Substitutions in a nanobody against a DUF4286 domain-containing protein

Target, a DUF4286 domain-containing protein from Chitinophagaceae (possibly one domain of it): MFIYNITIKIAPEIHQQWLAWMGDEHITAMLATGKFTRHQLLRLREVDDSDGPTYALQLFAESKADYNAFKTVHEAAFLQTQRATWGEKMLSFSTLMEIVH

Starting nanobody, numbered sequentially along the chain: QVQLQESGGGLVQAGGSLRLSCAASGTIFRIITMGWYRQAPGKERELVAGISRRGYTNYADSVKGRFTISRDNAKNTVYLQMNSLKPEDTAVYYCAVFALIRGDDPAVSDYWGQGTQVTVSS

The two are predicted to dock like this:
Amino acid sequence: MFIYNITIKIAPEIHQQWLAWMGDEHITAMLATGKFTRHQLLRLREVDDSDGPTYALQLFAESKADYNAFKTVHEAAFLQTQRATWGEKMLSFSTLMEIVH
Amino acid sequence: QVQLQESGGGLVQAGGSLRLSCAASGTIFRIITMGWYRQAPGKERELVAGISRRGYTNYADSVKGRFTISRDNAKNTVYLQMNSLKPEDTAVYYCAVFALIRGDDPAVSDYWGQGTQVTVSS
């Protein structure tokens, strides 16, 4: 089981709109690719929030193959979607994690 | 397939207005984001404005307050109202649509119009 983890920093002025967008549009589209079976959206605590909150979106892939297919086929379009919608007010990077227990 | 039909470009004097439109059709499950990009000669293509399915908007700093993006989800159509046009707005304007396509292996892909010329004379 693998986790595609996206760490996201957002500008404070888009916070509420971004939460609605994340739930209504972004996560829905990510799951619709069929490459992820679960998600969690987590807010990071005990971090510097002076220039906006930080979130982790975790998307669970059953296999490395599902993750690899997502990276190859879909990821670029999702990155362009977030850029077109939020510009530099949403910054993100991803890491791949494997569940060991 | 997705097909994009753009219209509304042309020649206009500085201070004038134009309205661009772009309609998407084809085998679309869901349109996620629509937007307008522009490319002037010798320059890189840049985002002008984007709009999400729920209507959240983003604008390039150079057009804020002058341009308004909107969409009609029932018609899968995006509009760009361009007011107070400047010679610096002269470019080819491209409609972009990011959509989830139906099929056995659904995909989110980007689709682009052929471009429409906007020329602003001084």

All structures and outcomes here are computed rather than measured, so every effect on binding is a prediction.

Round 1 makes I32L in CDR1 and A107S in CDR3. This binder should bind more avidly than the starting design. Ile32 rests against target Ala29, whereas Leu32 only grazes Ala29 and Glu25, and position 107 stays marginal, near target His74. Binder Arg54 picks up target Ala20, but several other contacts disappear, including binder Ser52's hydrogen bond to Glu25. The contacts do not explain the gain, and neither substitution can be credited alone. Both enter the baseline.

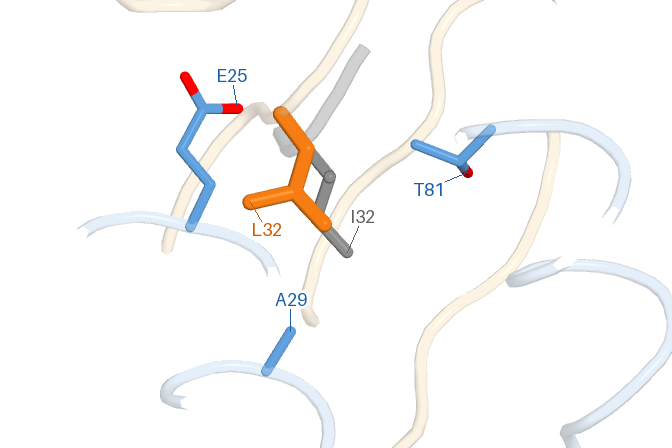
I32L beside target Glu25, Ala29 and Thr81, with the old side chain gray, the new one orange and target residues blue. Only one of the repeated predictions is pictured each time, with dashes for its possible hydrogen bonds; only those that persist from model to model count as bonds in the text.

Round 2 tries S52R in CDR2 with S109T in CDR3. The prediction is that binding is sharply down. Ser52 lies lightly against target Trp21, Glu25 and Thr85, and Ser109 brushes target Ala77. The variant has no reliable modeled placement. Arginine could in principle pair with Glu25, but may be too long for the space serine occupies. The baseline stays.

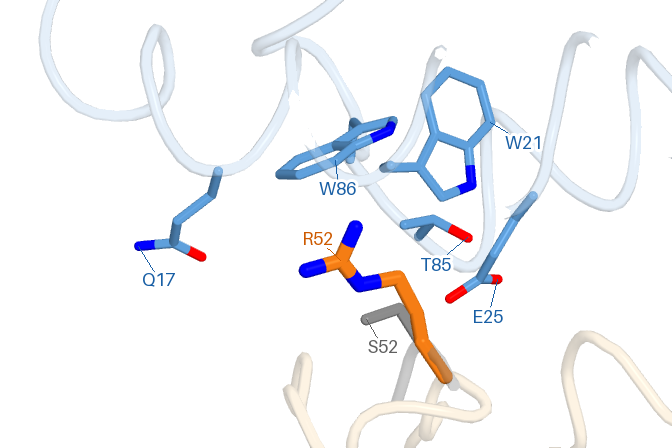
S52R with target Gln17, Trp21, Glu25, Thr85 and Trp86.

Round 3 pairs G50H in CDR2 with F98D in CDR3. The mutant looks like a large step backward in predicted binding. Gly50 just reaches target Ala84, while Phe98 lies against target Gln80 and Thr81. How the variant would dock is uncertain. Histidine adds bulk where there was no side chain, and aspartate replaces a nonpolar ring with a charge that is costly to bury. Either could be responsible, and neither is kept.

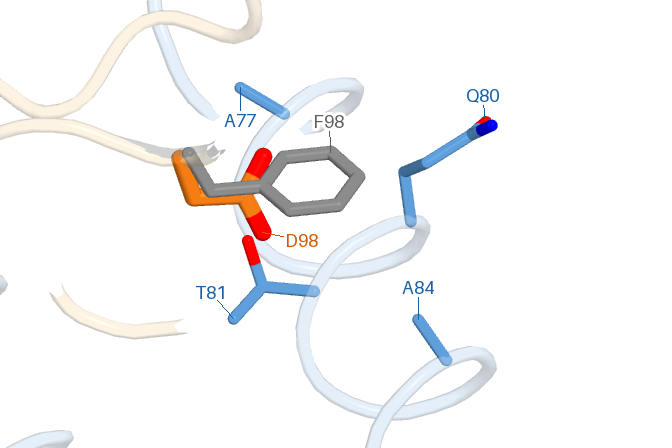
F98D, overlaid on the earlier design's pose, with target Ala77, Gln80, Thr81 and Ala84.

Round 4 combines G50S and Y56P, both in CDR2. Compared with the baseline, computed binding is much worse. Tyr56 nestles against target Ile14, Gln17 and Trp86, and Gly50 sits near target Ala84. No dependable complex emerges for the variant. Proline removes the aromatic ring and constrains the backbone, though serine at 50 may also contribute. Both are dropped.

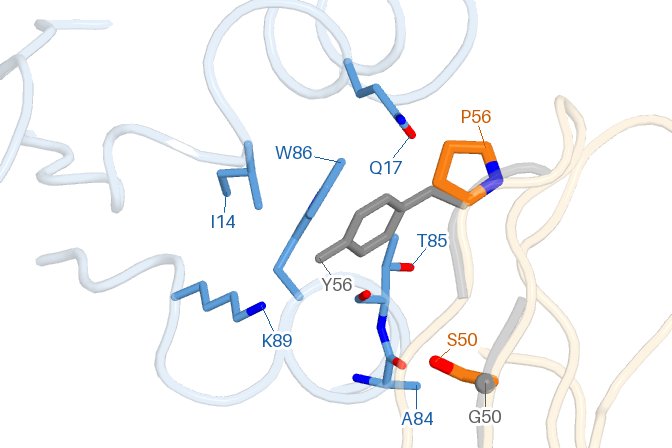
Y56P and G50S, overlaid on the earlier design's pose, with target Ile14, Gln17, Ala84, Thr85, Trp86 and Lys89.

Round 5 makes R30N in CDR1. The variant is predicted to bind less strongly than the baseline. Arg30 donates a hydrogen bond to the backbone of target Asp24, while Asn30 makes no lasting contact with the target. The shorter, neutral side chain probably lacks both the reach and the attraction to this acidic stretch. Arg30 stays.

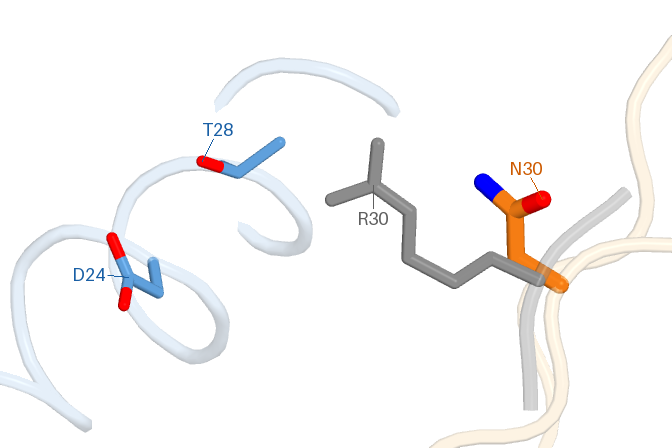
R30N with target Asp24 and Thr28.

Round 6 tests S52N in CDR2 with F98Y in CDR3. The predicted effect on binding is a large reduction. Ser52 lightly meets target Trp21, Glu25 and Thr85, and Phe98 leans on target Gln80 and Thr81, but the variant cannot be positioned with confidence. Both substitutions add a little size and a polar group, so at least one site may have little room to spare. The baseline is unchanged.

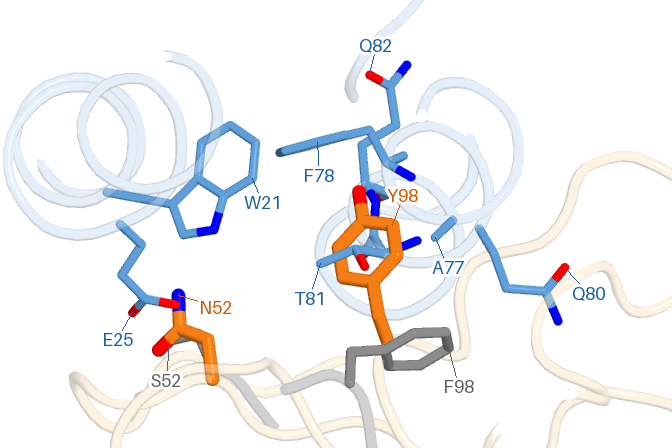
F98Y and S52N, overlaid on the earlier design's pose, with target Trp21, Glu25, Ala77, Phe78, Gln80, Thr81 and Gln82.

Round 7 makes F98T and S109I in CDR3. This binder should bind far less avidly than the baseline. Threonine is too small to replace the surface that Phe98 presents to target Gln80 and Thr81, and isoleucine adds branched bulk where Ser109 skims target Ala77. The new binding arrangement is unresolved, so both explanations are tentative. Neither substitution is retained.

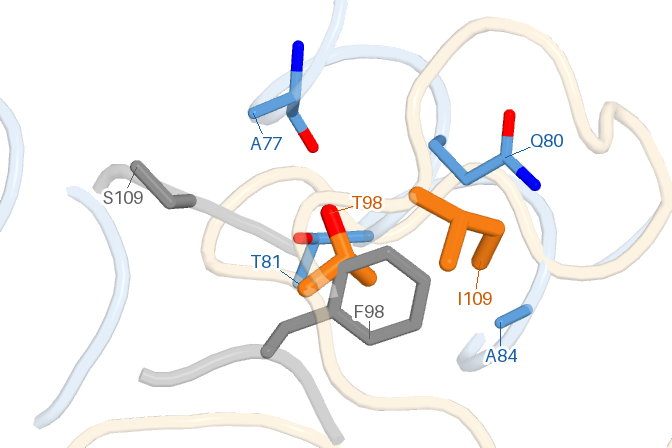
F98T and S109I, overlaid on the earlier design's pose, with target Ala77, Gln80, Thr81 and Ala84.

Round 8 tries N58T in CDR2. The computed call is that binding is steeply down. Asn58 hydrogen-bonds to the backbone of target Ala84 and rests on Thr85. Thr58 bonds to the Thr85 backbone instead and loses the packing. The asparagine amide seems to fit the end of this target helix in a way that a shorter hydroxyl side chain cannot. Asn58 remains.

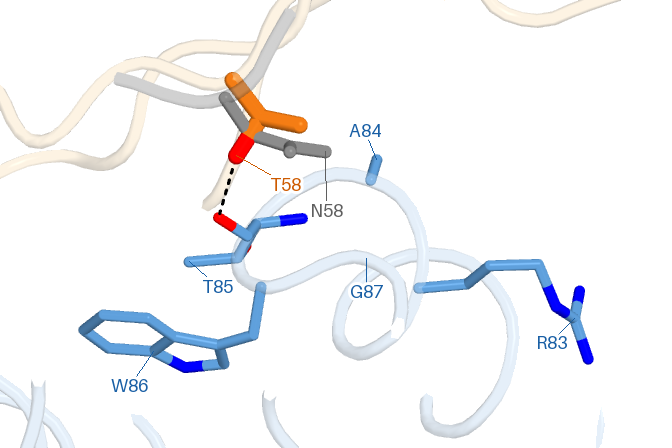
N58T with target Arg83, Ala84, Thr85, Trp86 and Gly87.

Round 9 makes D110I in CDR3. The mutant looks like an improvement in predicted binding. Asp110 has no persistent target contact, whereas Ile110 settles against target Ala77 and Gln80. The added nonpolar packing on this helix plausibly outweighs the loss of a backbone hydrogen bond between binder Arg54 and target Glu25. D110I joins the baseline.

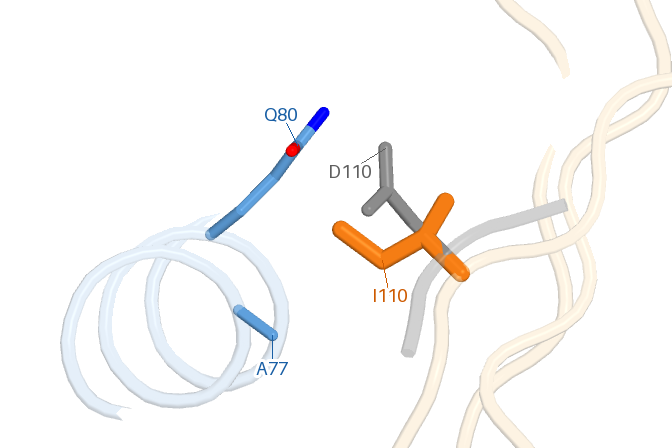
D110I with target Ala77 and Gln80.

Round 10 tests Y56F in CDR2. Against the new baseline, modeled binding is about equivalent. Phe56 keeps the tyrosine's contacts with target Ile14, Gln17 and Trp86, giving up Thr85, and binder Arg30 loses its hydrogen bond to target Asp24. The ring therefore seems to do most of the work, with the hydroxyl dispensable. The baseline keeps Tyr56.

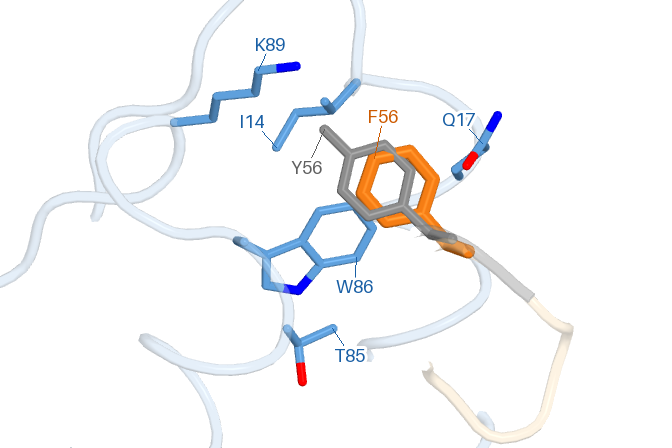
Y56F with target Ile14, Gln17, Thr85, Trp86 and Lys89.

Round 11 pairs R53H in CDR2 with L100F in CDR3. The variant is expected to bind much less strongly than the baseline. His53 preserves the backbone hydrogen bond to target Glu25 but loses the arginine's packing against it. Phe100 contacts target Ala32, as Leu100 does. The lost packing may matter, or the larger ring at 100 may fit poorly, and this pair cannot separate the two. Both are discarded.

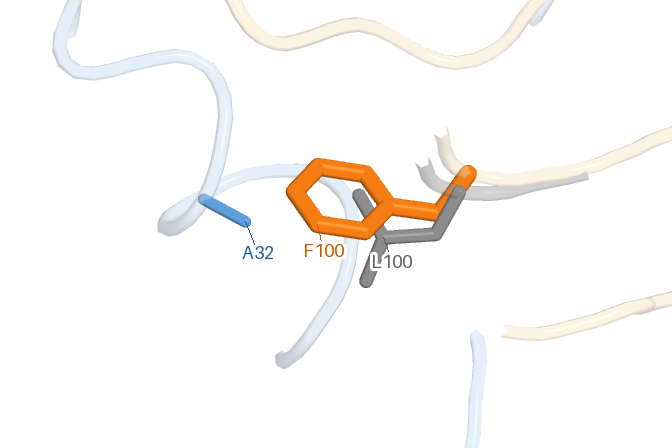
L100F with target Ala32.

Round 12 makes S52P in CDR2. The effect on predicted binding is a steep reduction. Ser52 only grazes target Glu25 and Thr85. Pro52 sits more firmly against Thr85, while binder Arg54 loses target Ala20. Proline lacks a backbone NH and restricts the chain, so it may distort the loop at a cost that closer packing does not repay. Ser52 stays.

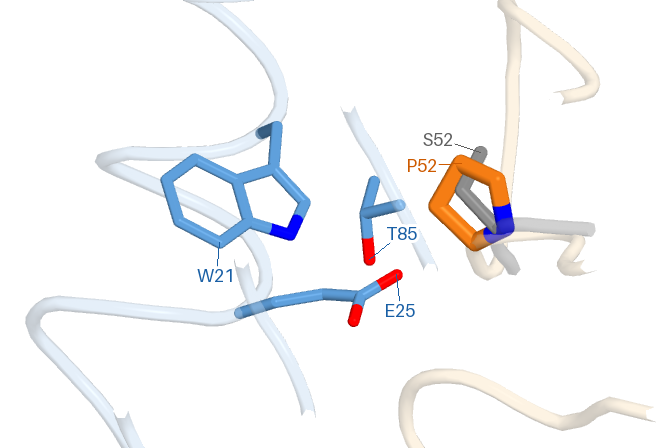
S52P with target Trp21, Glu25 and Thr85.

Round 13 combines Y56K in CDR2 and F98N in CDR3. This binder should bind far less avidly than the baseline. Tyr56 covers target Ile14, Gln17, Thr85 and Trp86, and Phe98 meets target Gln80 and Thr81. With both rings replaced by polar side chains, no trustworthy docking is found. Lost aromatic packing is a likely cause, though the share of each site is unknown. Neither is carried forward.

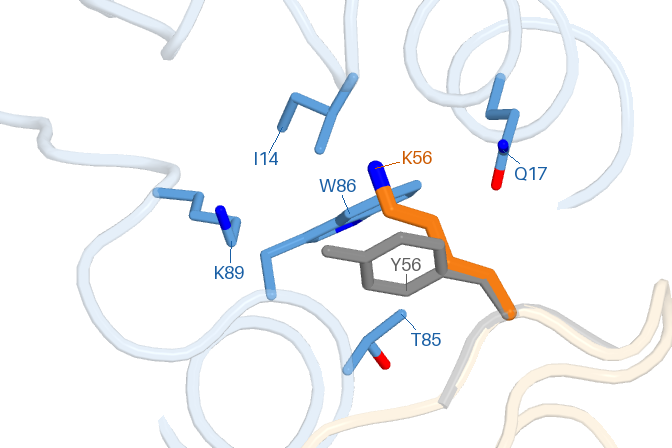
Y56K, overlaid on the earlier design's pose, with target Ile14, Gln17, Thr85, Trp86 and Lys89.

Round 14 tries S52T in CDR2. The prediction is that binding is roughly flat. Where serine makes glancing contacts, Thr52 fits against target Trp21 and Thr85, and binder Leu100 gains target Ala29. However, binder Arg30 and Asn58 lose hydrogen bonds to the backbone of target Asp24 and Arg83, respectively. Gains and losses appear to cancel. The site tolerates this small hydroxyl side chain, but Ser52 is kept.

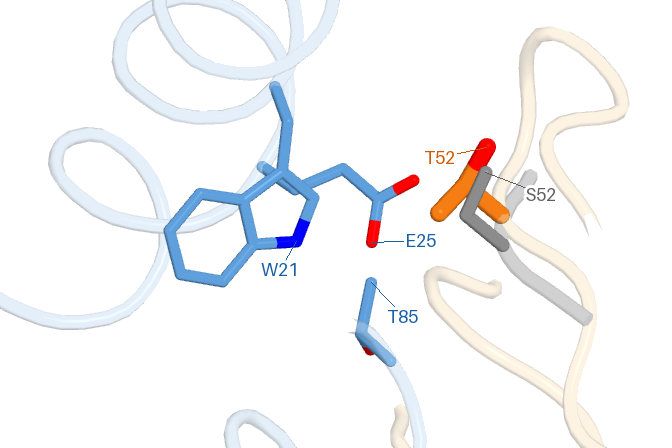
S52T with target Trp21, Glu25 and Thr85.

Round 15 makes I110G in CDR3. The mutant looks like a step backward in computed binding. Ile110's packing against target Ala77 and Gln80 shrinks to a faint touch on Ala77, and the contacts of binder Arg30, Leu32 and Arg54 reshuffle in both directions. Glycine, like aspartate, trails isoleucine, which suggests that the nonpolar side chain itself helps, beyond any benefit of removing a charge. Ile110 remains.

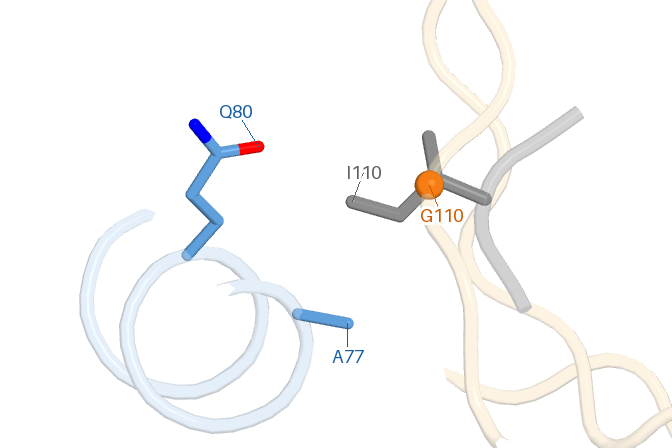
I110G with target Ala77 and Gln80.

Round 16 tests R53L in CDR2. Compared with the baseline, predicted binding is better. Leu53 keeps both the backbone hydrogen bond and the packing that arginine makes with target Glu25, and binder Leu100 gains target Ala29. Arg53 forms no salt bridge despite its acidic neighbor, so its useful part may be the aliphatic stem, which leucine replaces with less flexibility and no charge. R53L enters the baseline.

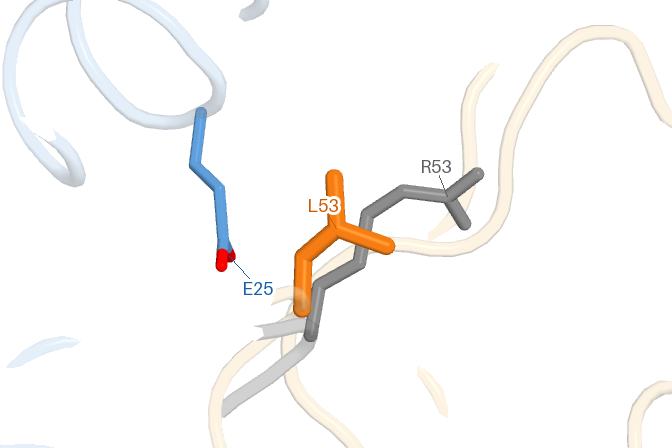
R53L with target Glu25.

Round 17 pairs R30M in CDR1 with R54K in CDR2. The variant is predicted to bind much less strongly than the baseline. Arg30 now only skims target Asp24 and Thr28, and Met30 skims Asp24 alone. Lys54 keeps the salt bridge to Asp24, trades packing against target Ala20 for Asp24, and adds a backbone hydrogen bond to target Glu25. Other contacts appear too, but binder Leu32 loses its packing against Glu25 and binder Thr33 its hydrogen bonds to it. That disruption may explain the drop, although it cannot be assigned to one substitution. Both arginines stay.

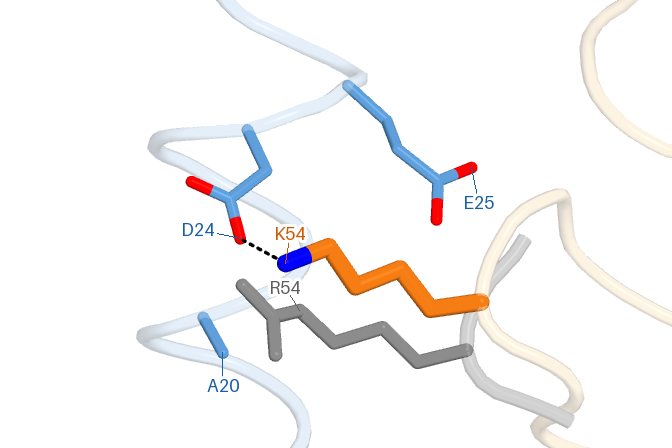
R54K with target Ala20, Asp24 and Glu25.

Round 18 makes L32V in CDR1. The modeled effect on binding is a large reduction. Val32 still lies against target Glu25, and binder Arg54 gains a backbone hydrogen bond to that residue. Yet binder Thr33 loses its hydrogen bonds to Glu25, and framework Tyr37 loses its bond to target Gln80. The shorter, beta-branched valine may shift how the neighboring residues sit on the target. Leu32 is retained.

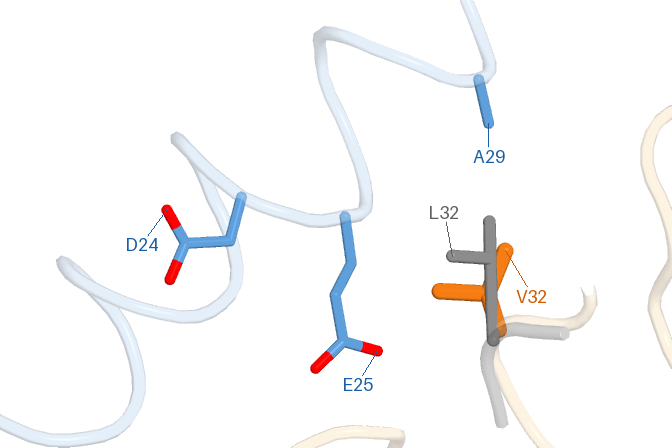
L32V with target Asp24, Glu25 and Ala29.

The best design overall is the round 16 baseline, carrying I32L, R53L, A107S and D110I. It is predicted to bind far better than the starting nanobody, and its interface is modeled with confidence.

Final sequence: QVQLQESGGGLVQAGGSLRLSCAASGTIFRILTMGWYRQAPGKERELVAGISLRGYTNYADSVKGRFTISRDNAKNTVYLQMNSLKPEDTAVYYCAVFALIRGDDPSVSIYWGQGTQVTVSS

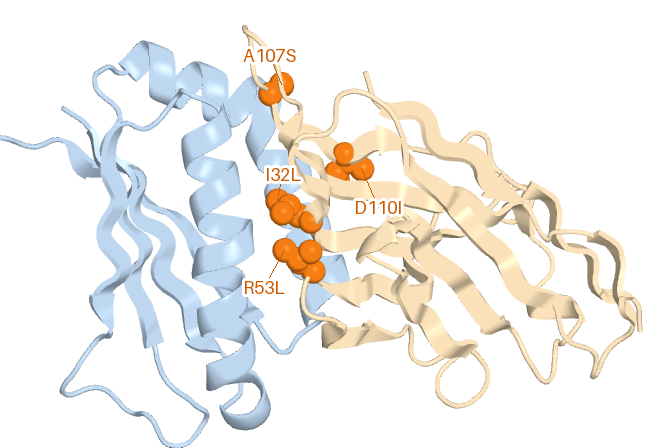
The whole final complex, with the target pale blue, the binder pale orange and side chains that differ from the start as orange spheres.

The predictions favor a binder that combines nonpolar packing across the target's helices with a few well-placed polar contacts. Target Glu25 is a hub, flanked by binder Leu32 and Leu53 and hydrogen-bonded by binder Thr33 and the Leu53 backbone. Leucine is preferred to valine at 32 and to arginine at 53, so an acidic neighbor does not always call for a positive charge. Charge has its place at binder Arg54, which forms a salt bridge with target Asp24, and nearby position 30 favors arginine over asparagine.

Binder position 56 suits an aromatic ring, tyrosine or phenylalanine, against target Ile14, Gln17 and Trp86. Position 58 favors asparagine, which bonds to the backbone of target Arg83 and Ala84, and position 52 accepts serine or threonine. In CDR3, the favored surface is hydrophobic: Phe98 meets target Ala29, Ala77, Phe78 and Thr81, Leu100 meets Ala29, Val108 meets target Thr33 and Phe78, and Ile110 covers Ala77 and Gln80. Framework Tyr37 and Leu47 add contacts with target Gln80 and Ala84.

The predictions argue against proline at binder position 52, threonine at 58, and aspartate or glycine at 110. Every variant that replaces Phe98 or Gly50, puts arginine or asparagine at 52, or removes the ring at 56 also fares badly. Those changes all come in pairs, so the caution against each one is less certain.